# Mutating a minibinder against an apolipoprotein D and lipocalin family protein

The target is an apolipoprotein D and lipocalin family protein.

Target sequence: MKWLIPVLFCCLLSSFKLPNATVEKVDLSQYAGTWYSLYSIPSSYDKGSRETTGKYTWNKSGYYDVVTSYKKPGSEEVHAISSKVYQVPGTNNAQMKAQFLWPFKIDYWVIELASDYSYVVVGHPEHKFLFIMSRKKSIDRKLYSDIVARCEARGYDVSKLTCQNHKE

Starting binder sequence: MSLYEVFYELIKDEEVMDLVIELMERLSFDEMQEIEKIIGNKVYEESKKNGIEAARKLLIYYLKEVLKAVQ

Co-folded model of the target and the binder:
Amino acid sequence: MKWLIPVLFCCLLSSFKLPNATVEKVDLSQYAGTWYSLYSIPSSYDKGSRETTGKYTWNKSGYYDVVTSYKKPGSEEVHAISSKVYQVPGTNNAQMKAQFLWPFKIDYWVIELASDYSYVVVGHPEHKFLFIMSRKKSIDRKLYSDIVARCEARGYDVSKLTCQNHKE
Amino acid sequence: MSLYEVFYELIKDEEVMDLVIELMERLSFDEMQEIEKIIGNKVYEESKKNGIEAARKLLIYYLKEVLKAVQ
């Protein structure tokens, strides 16, 4: 009984939960184009990157060609890497697979998407990363705060979020 | 160990991943995939013959040689 009380107390302190689930659908033509990476829980490979953008171009073979451009800490030199982003059948394009290096594919879940496609939140089924991306170099402070609260409610460790400032 | 499992272990090495990223900054996805095809079987066979550490050393050697060739 005493051990059940501490467990129940911890569960009750988690006052708000959301499923770690995707949006219902993604329109591929509206999703294409340039996304600015504003905040992220990065993967091990993009830690410390600055002014990161992704340009998503639809390939007629049925996937996005993505060019990720960025700067390294302490440098203004622009680097770019290319990848492919495939849609998972049966998910209304809300689940994708990102491939930077054969043979590895990384789960890419669209967990939030503005109705006007002005911002997107990309996560992972196991909470391994989180990307808050926008069509503009910034988002409203209230909007950011609300996004972060929902991501925490979905089980992401939002204390790990890092910010990228994009020069005008 | 399968080819996939061997490469999954090899890319955990920081020097390997630093070299891979540097190549990705110089090569397209398709060019990188062609390099992987050429190198991949040789590194995998090395892992079977002489173990994962020998495969890591061979992979680092090949990645450095490719970087010299594309610079």

All structures and binding outcomes here come from computer prediction rather than measurement.

## The target's F100 to F104 loop and its surroundings

What happens when the binder changes L to I at position 3 and M to S at position 24?

Result: Predicted affinity decreases, so the starting sequence remains the working design. I3, in helix 1, gains contact with target W102. S24, in helix 2, still touches target I81 and F100, but a small polar side chain probably covers them less well than methionine. Neither mutation is tested alone.

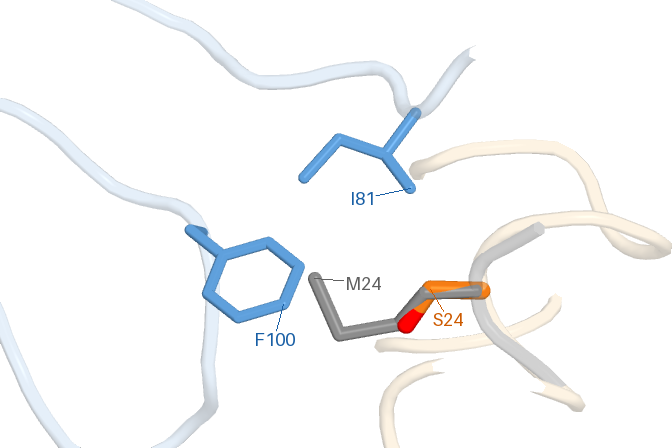
M to S at binder position 24 beside target I81 and F100, with the old side chain gray, the new one orange and target residues blue. Dashes in these pictures mark polar contacts in a single prediction; the text goes by what most predictions agree on, which may be fewer bonds.

What does F to M at position 7 do?

Result: It is predicted to strengthen binding, and this candidate becomes the working design. The phenylalanine only grazed target F104, whereas methionine rests against both P103 and F104. A flexible hydrophobic chain may fit here more easily than a rigid ring.

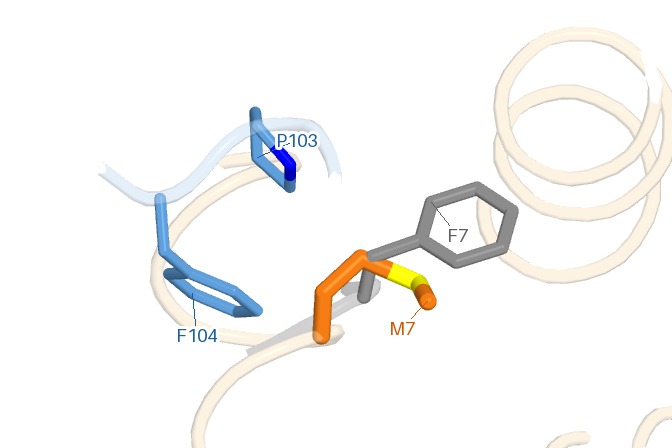
F to M at position 7, with target P103 and F104.

How about M to D at position 17 with F to Q at position 29?

Result: Predicted affinity decreases sharply, and the candidate is dropped. No reliable binding arrangement emerges. Binder M17 lay against target Y45 and L101, and F29, in helix 3, against S82, S83, K84 and Q99. Making both polar probably removes hydrophobic packing, though either could be responsible.

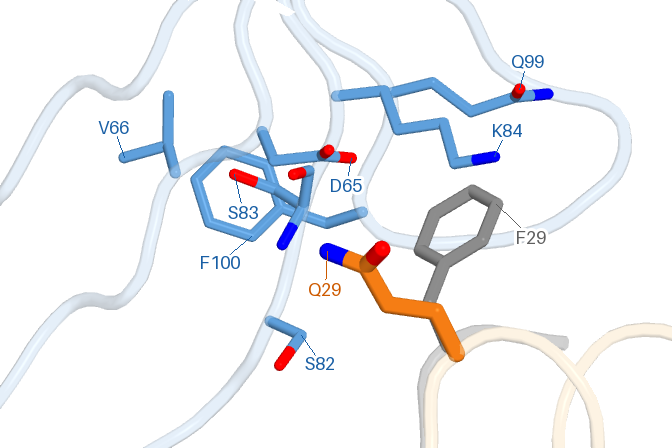
F to Q at position 29, overlaid on the earlier pose, with target D65, V66, S82, S83, K84, Q99 and F100.

What follows from V to A at position 20?

Result: Predicted affinity is essentially unchanged, and valine stays. The shorter alanine hardly reaches target L101, which suggests that valine's contact there contributes little.

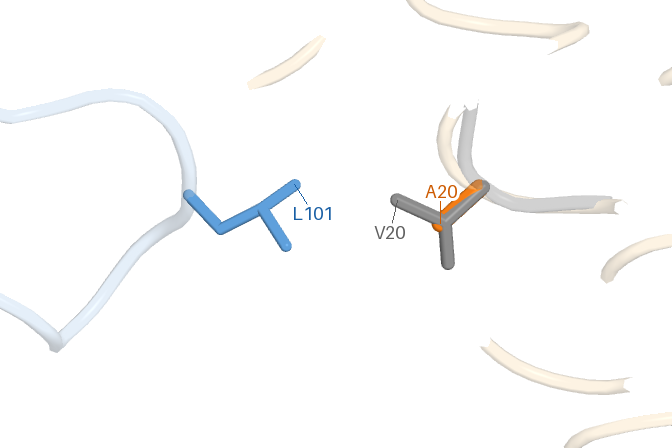
V to A at position 20, with target L101.

What about V to I at position 20 with M to F at position 32?

Result: Predicted affinity increases, and both mutations enter the working design. I20 keeps the contact with target L101, while F32 brushes that leucine where methionine had no consistent partner. Binder F29 also picks up target F100. Fuller hydrophobic cover around L101 may explain the gain, which belongs to the pair.

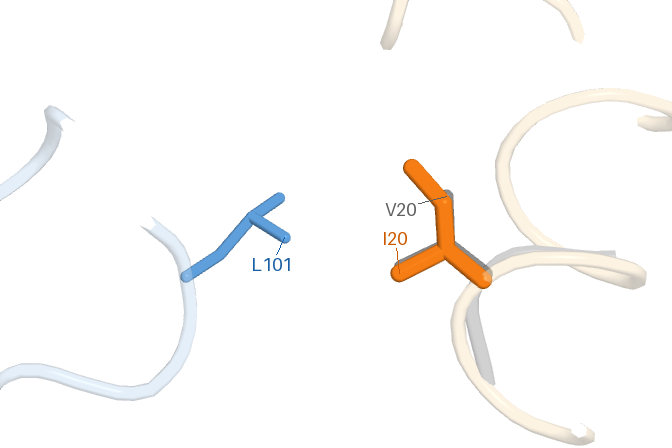
V to I at position 20, with target L101.

How does the binder fare with L to Y at position 3 and K to F at position 37?

Result: The pair is predicted to weaken binding and is set aside. Binder L3 and K37 both touch target W102 in the working design. Y3 still does, but F37 does not, and binder I20 loses target L101. These rings may fit less well than the flexible chains they replace.

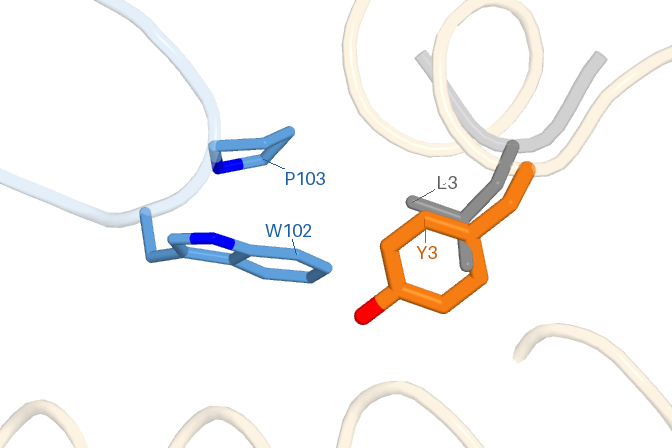
L to Y at position 3, with target W102 and P103.

What comes of M to R at position 7 with E to K at position 36?

Result: A large decrease in predicted affinity rules the candidate out, and its placement on the target is uncertain. Binder M7 touched target F104, while E36 lay against L101 and W102 and hydrogen-bonded to the W102 backbone. Positive charges plausibly suit this hydrophobic loop poorly, but the two effects cannot be separated.

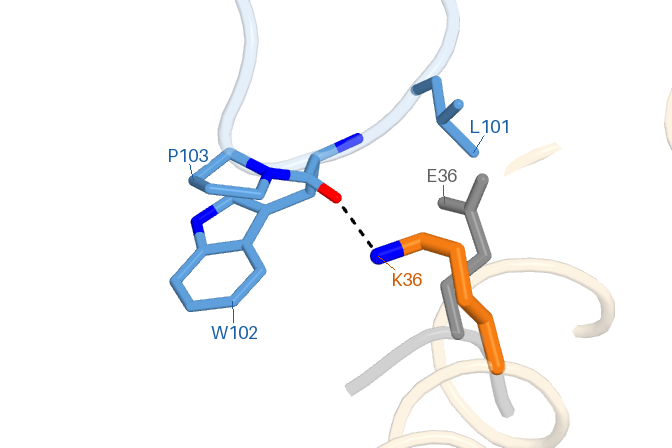
E to K at position 36, with target L101, W102 and P103.

## The target's strands around H79 and S82

What is the effect of E to D at position 25?

Result: Predicted affinity decreases, so glutamate stays. From helix 2, E25 hydrogen-bonds to target Y70 and H79 and forms a salt bridge with K72. Aspartate keeps H79 and finds the A80 backbone, but loses Y70 and K72. The charge is the same, so reach appears to matter.

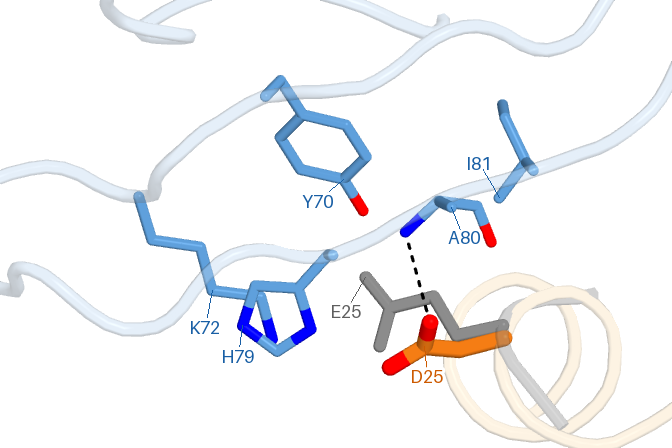
E to D at position 25, with target Y70, K72, H79, A80 and I81.

What happens with Y to I at position 4 and E to A at position 25?

Result: The combination is predicted to weaken binding greatly and is discarded. The model finds no dependable pose. Binder Y4 had rested on target P103 and F104, and alanine cannot make the hydrogen bonds or salt bridge of E25. Either change could contribute.

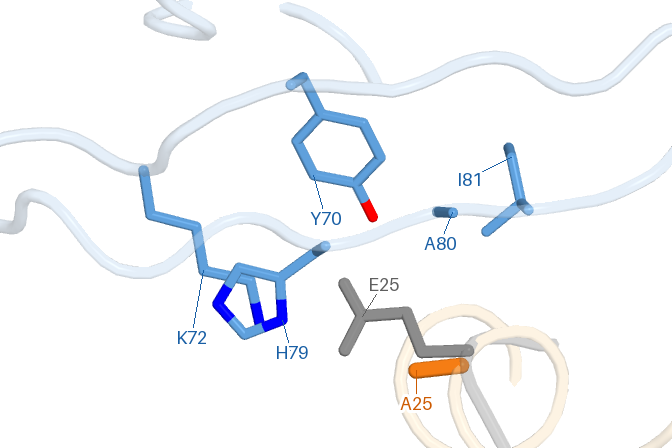
E to A at position 25, overlaid on the earlier pose, with target Y70, K72, H79, A80 and I81.

How about F to I at position 29 with E to D at position 36?

Result: Predicted affinity decreases steeply, and neither is kept. I29 holds target S82, S83 and K84 but loses Q99 and F100. D36 retains its bond to target W102 but loses L101, and binder Q33 slips off W102. Both replacements seem too short to keep their full hold on the loop.

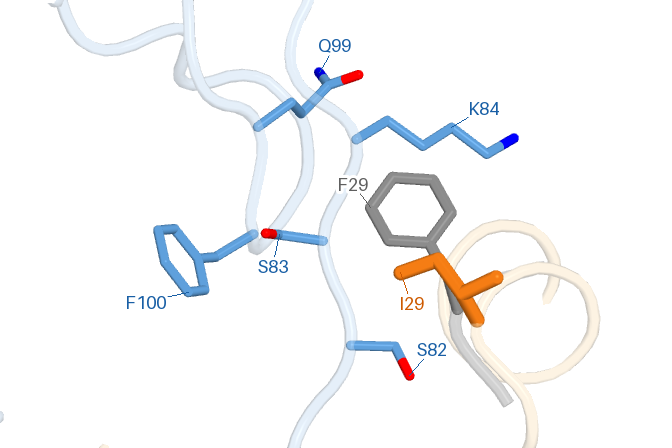
F to I at position 29, with target S82, S83, K84, Q99 and F100.

What does E to I at position 25 do?

Result: This mutation alone is predicted to weaken binding severely, and it is rejected. No trustworthy complex forms in the model. Isoleucine offers no polar group to target Y70, K72 or H79, which suggests that this network helps anchor the binder.

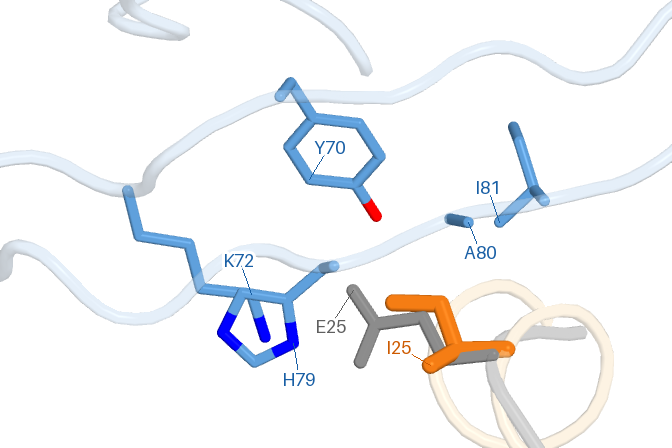
E to I at position 25, overlaid on the earlier pose, with target Y70, K72, H79, A80 and I81.

What about I to M at position 11 with F to V at position 29?

Result: Predicted affinity decreases by a wide margin, so the working design stands. M11 adds target L101 to its F104 contact. V29 stays on target S82 to K84, with a backbone hydrogen bond to S82, but misses Q99 and F100. That echoes isoleucine and points toward position 29, without isolating it.

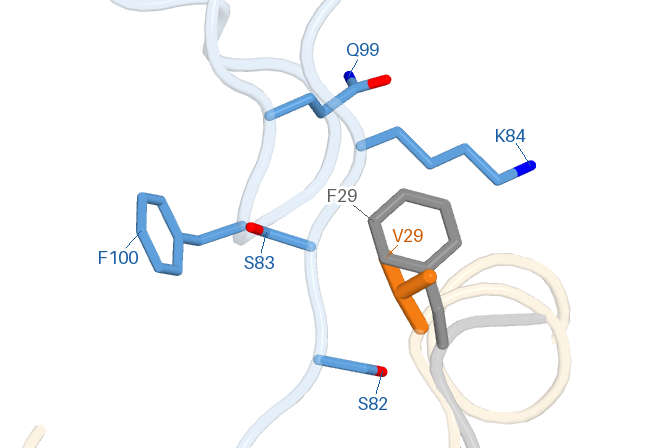
F to V at position 29, with target S82, S83, K84, Q99 and F100.

What follows from E to I at position 25 with F to I at position 29?

Result: There is a large decrease in predicted affinity, and the candidate is dropped without a credible pose. Removing the glutamate's polar bonds in this way was already very costly, so little can be learned here about position 29.

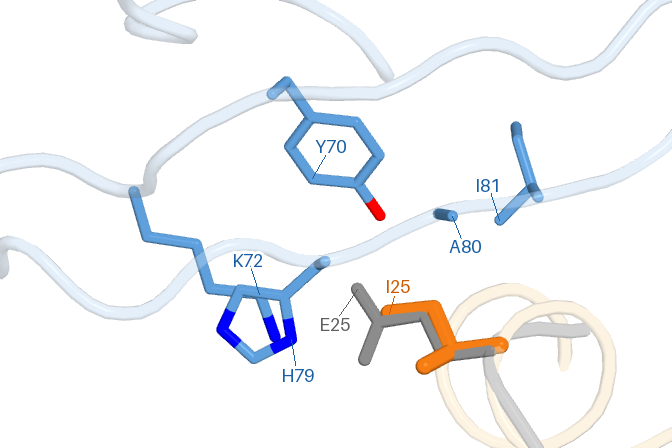
E to I at position 25, overlaid on the earlier pose, with target Y70, K72, H79, A80 and I81.

## Binder helices 1 and 3 along the target loop

What comes of Q to N at position 33 with E to M at position 36?

Result: Together they are predicted to strengthen binding, and both join the working design. N33 stays against target W102 and trades glutamine's hydrogen bond to Q99 for bonds to the backbone of F100 and W102. M36 gives up W102 but keeps L101. The pair may divide the work, with asparagine gripping the backbone and methionine covering the leucine.

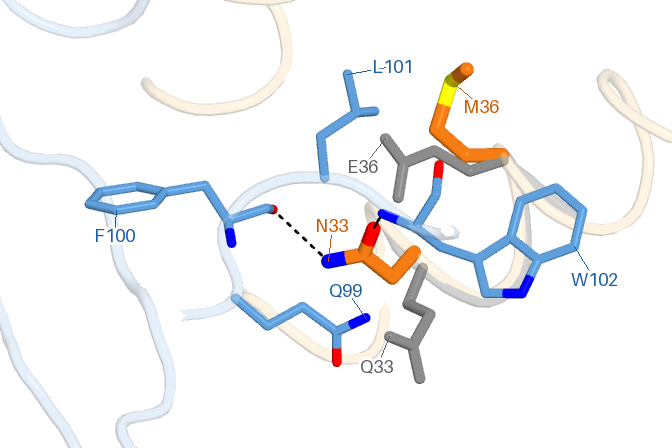
Q to N at position 33 and E to M at position 36, with target Q99, F100, L101 and W102.

How does the binder fare with Y to Q at position 4 and F to L at position 29?

Result: Predicted affinity decreases, and both are left out. Q4 still meets target P103 and F104. L29 keeps target S82 to K84 and F100 but loses Q99, and binder M24 loses target L101. Giving up either aromatic ring may loosen the packing.

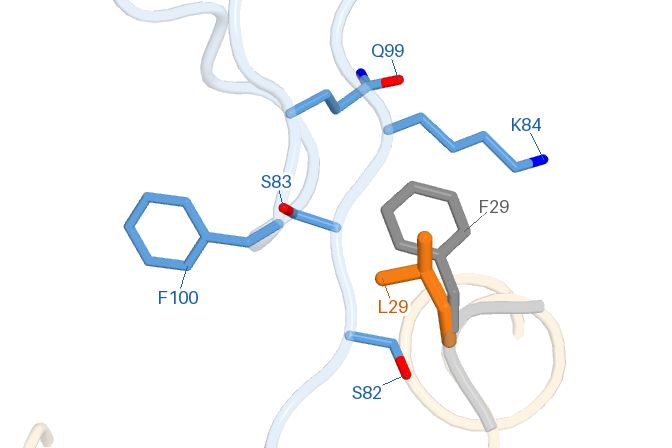
F to L at position 29, with target S82, S83, K84, Q99 and F100.

What happens with I to E at position 11 and F to H at position 32?

Result: The mutations are predicted to weaken binding and are not retained. Both original residues now press on target L101. E11 keeps only F104, and H32 merely skims S82, F100 and L101. Despite new contacts elsewhere, including target S44 and Y45, polar side chains probably make poor neighbours for that leucine.

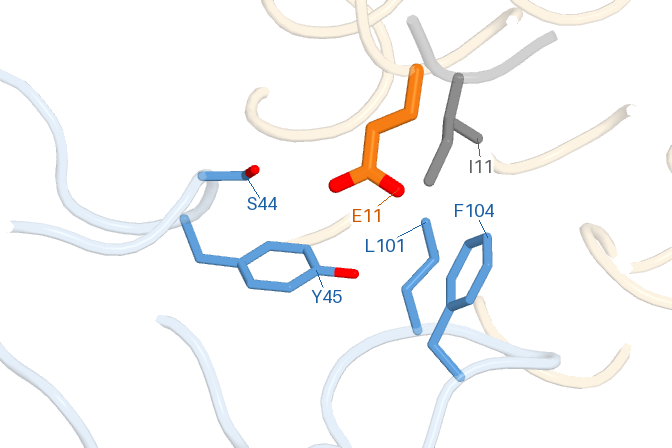
I to E at position 11, with target S44, Y45, L101 and F104.

What is the effect of M to L at position 7?

Result: Predicted affinity holds about level, so methionine stays. Leucine keeps target P103 and F104 and adds W102, while binder I21 gains target Y45. The added contacts bring no clear benefit, and either aliphatic chain seems adequate.

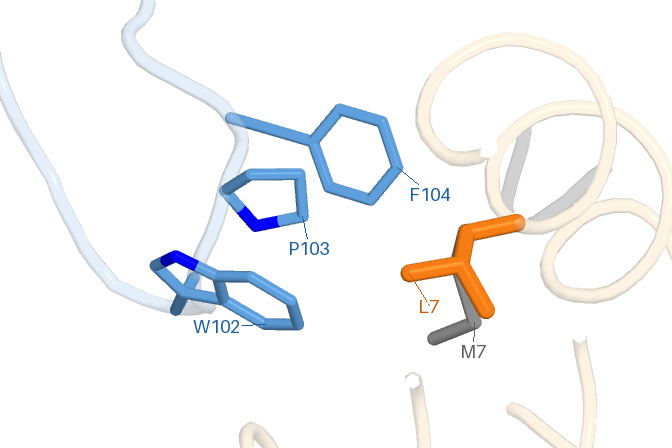
M to L at position 7, with target W102, P103 and F104.

What about Y to F at position 4 with K to I at position 37?

Result: Predicted affinity barely moves, and the working design is kept. F4 meets target P103 and F104 as tyrosine did, and I37 meets W102 as lysine did. Neither the hydroxyl nor the charge appears essential.

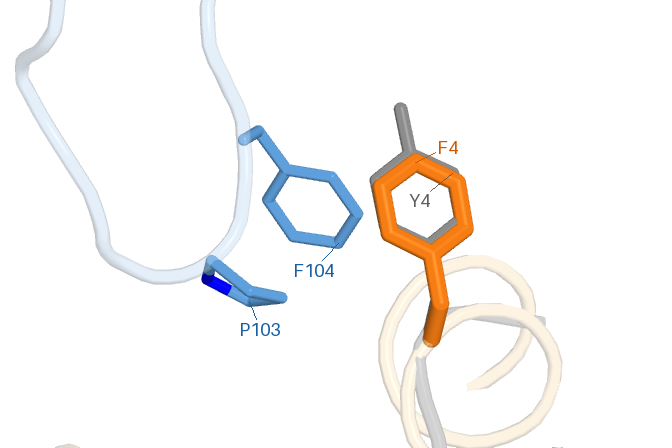
Y to F at position 4, with target P103 and F104.

## The whole interface

The best design carries F to M at position 7, V to I at position 20, M to F at position 32, Q to N at position 33 and E to M at position 36. Its interface is confidently modelled, and its predicted affinity is far above that of the start.

Final binder sequence: MSLYEVMYELIKDEEVMDLIIELMERLSFDEFNEIMKIIGNKVYEESKKNGIEAARKLLIYYLKEVLKAVQ

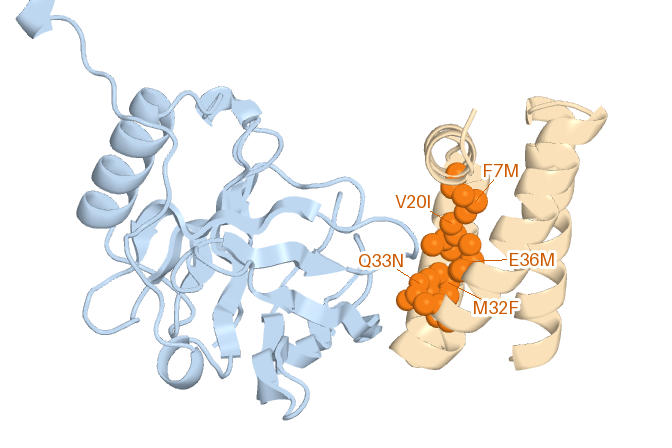
The final complex, with the target pale blue, the binder pale orange and the side chains that differ from the start as orange spheres.

The predictions favor hydrophobic cover for the target's F100 to F104 loop. Binder positions 11, 20, 24, 32 and 36 surround L101, while an aromatic ring at position 4 and methionine or leucine at position 7 meet P103 and F104. Asparagine at position 33, tested only alongside M36, bonds to the loop's backbone.

On the strands, they favor glutamate at binder position 25, long enough to reach target Y70, K72 and H79, and phenylalanine at position 29, spanning target S82 to F100. They argue against shortening position 25 or making it nonpolar. With less certainty, because these mutations came in pairs, they also discourage smaller residues at position 29 and polar or charged replacements at positions 7, 11, 17, 24 and 32.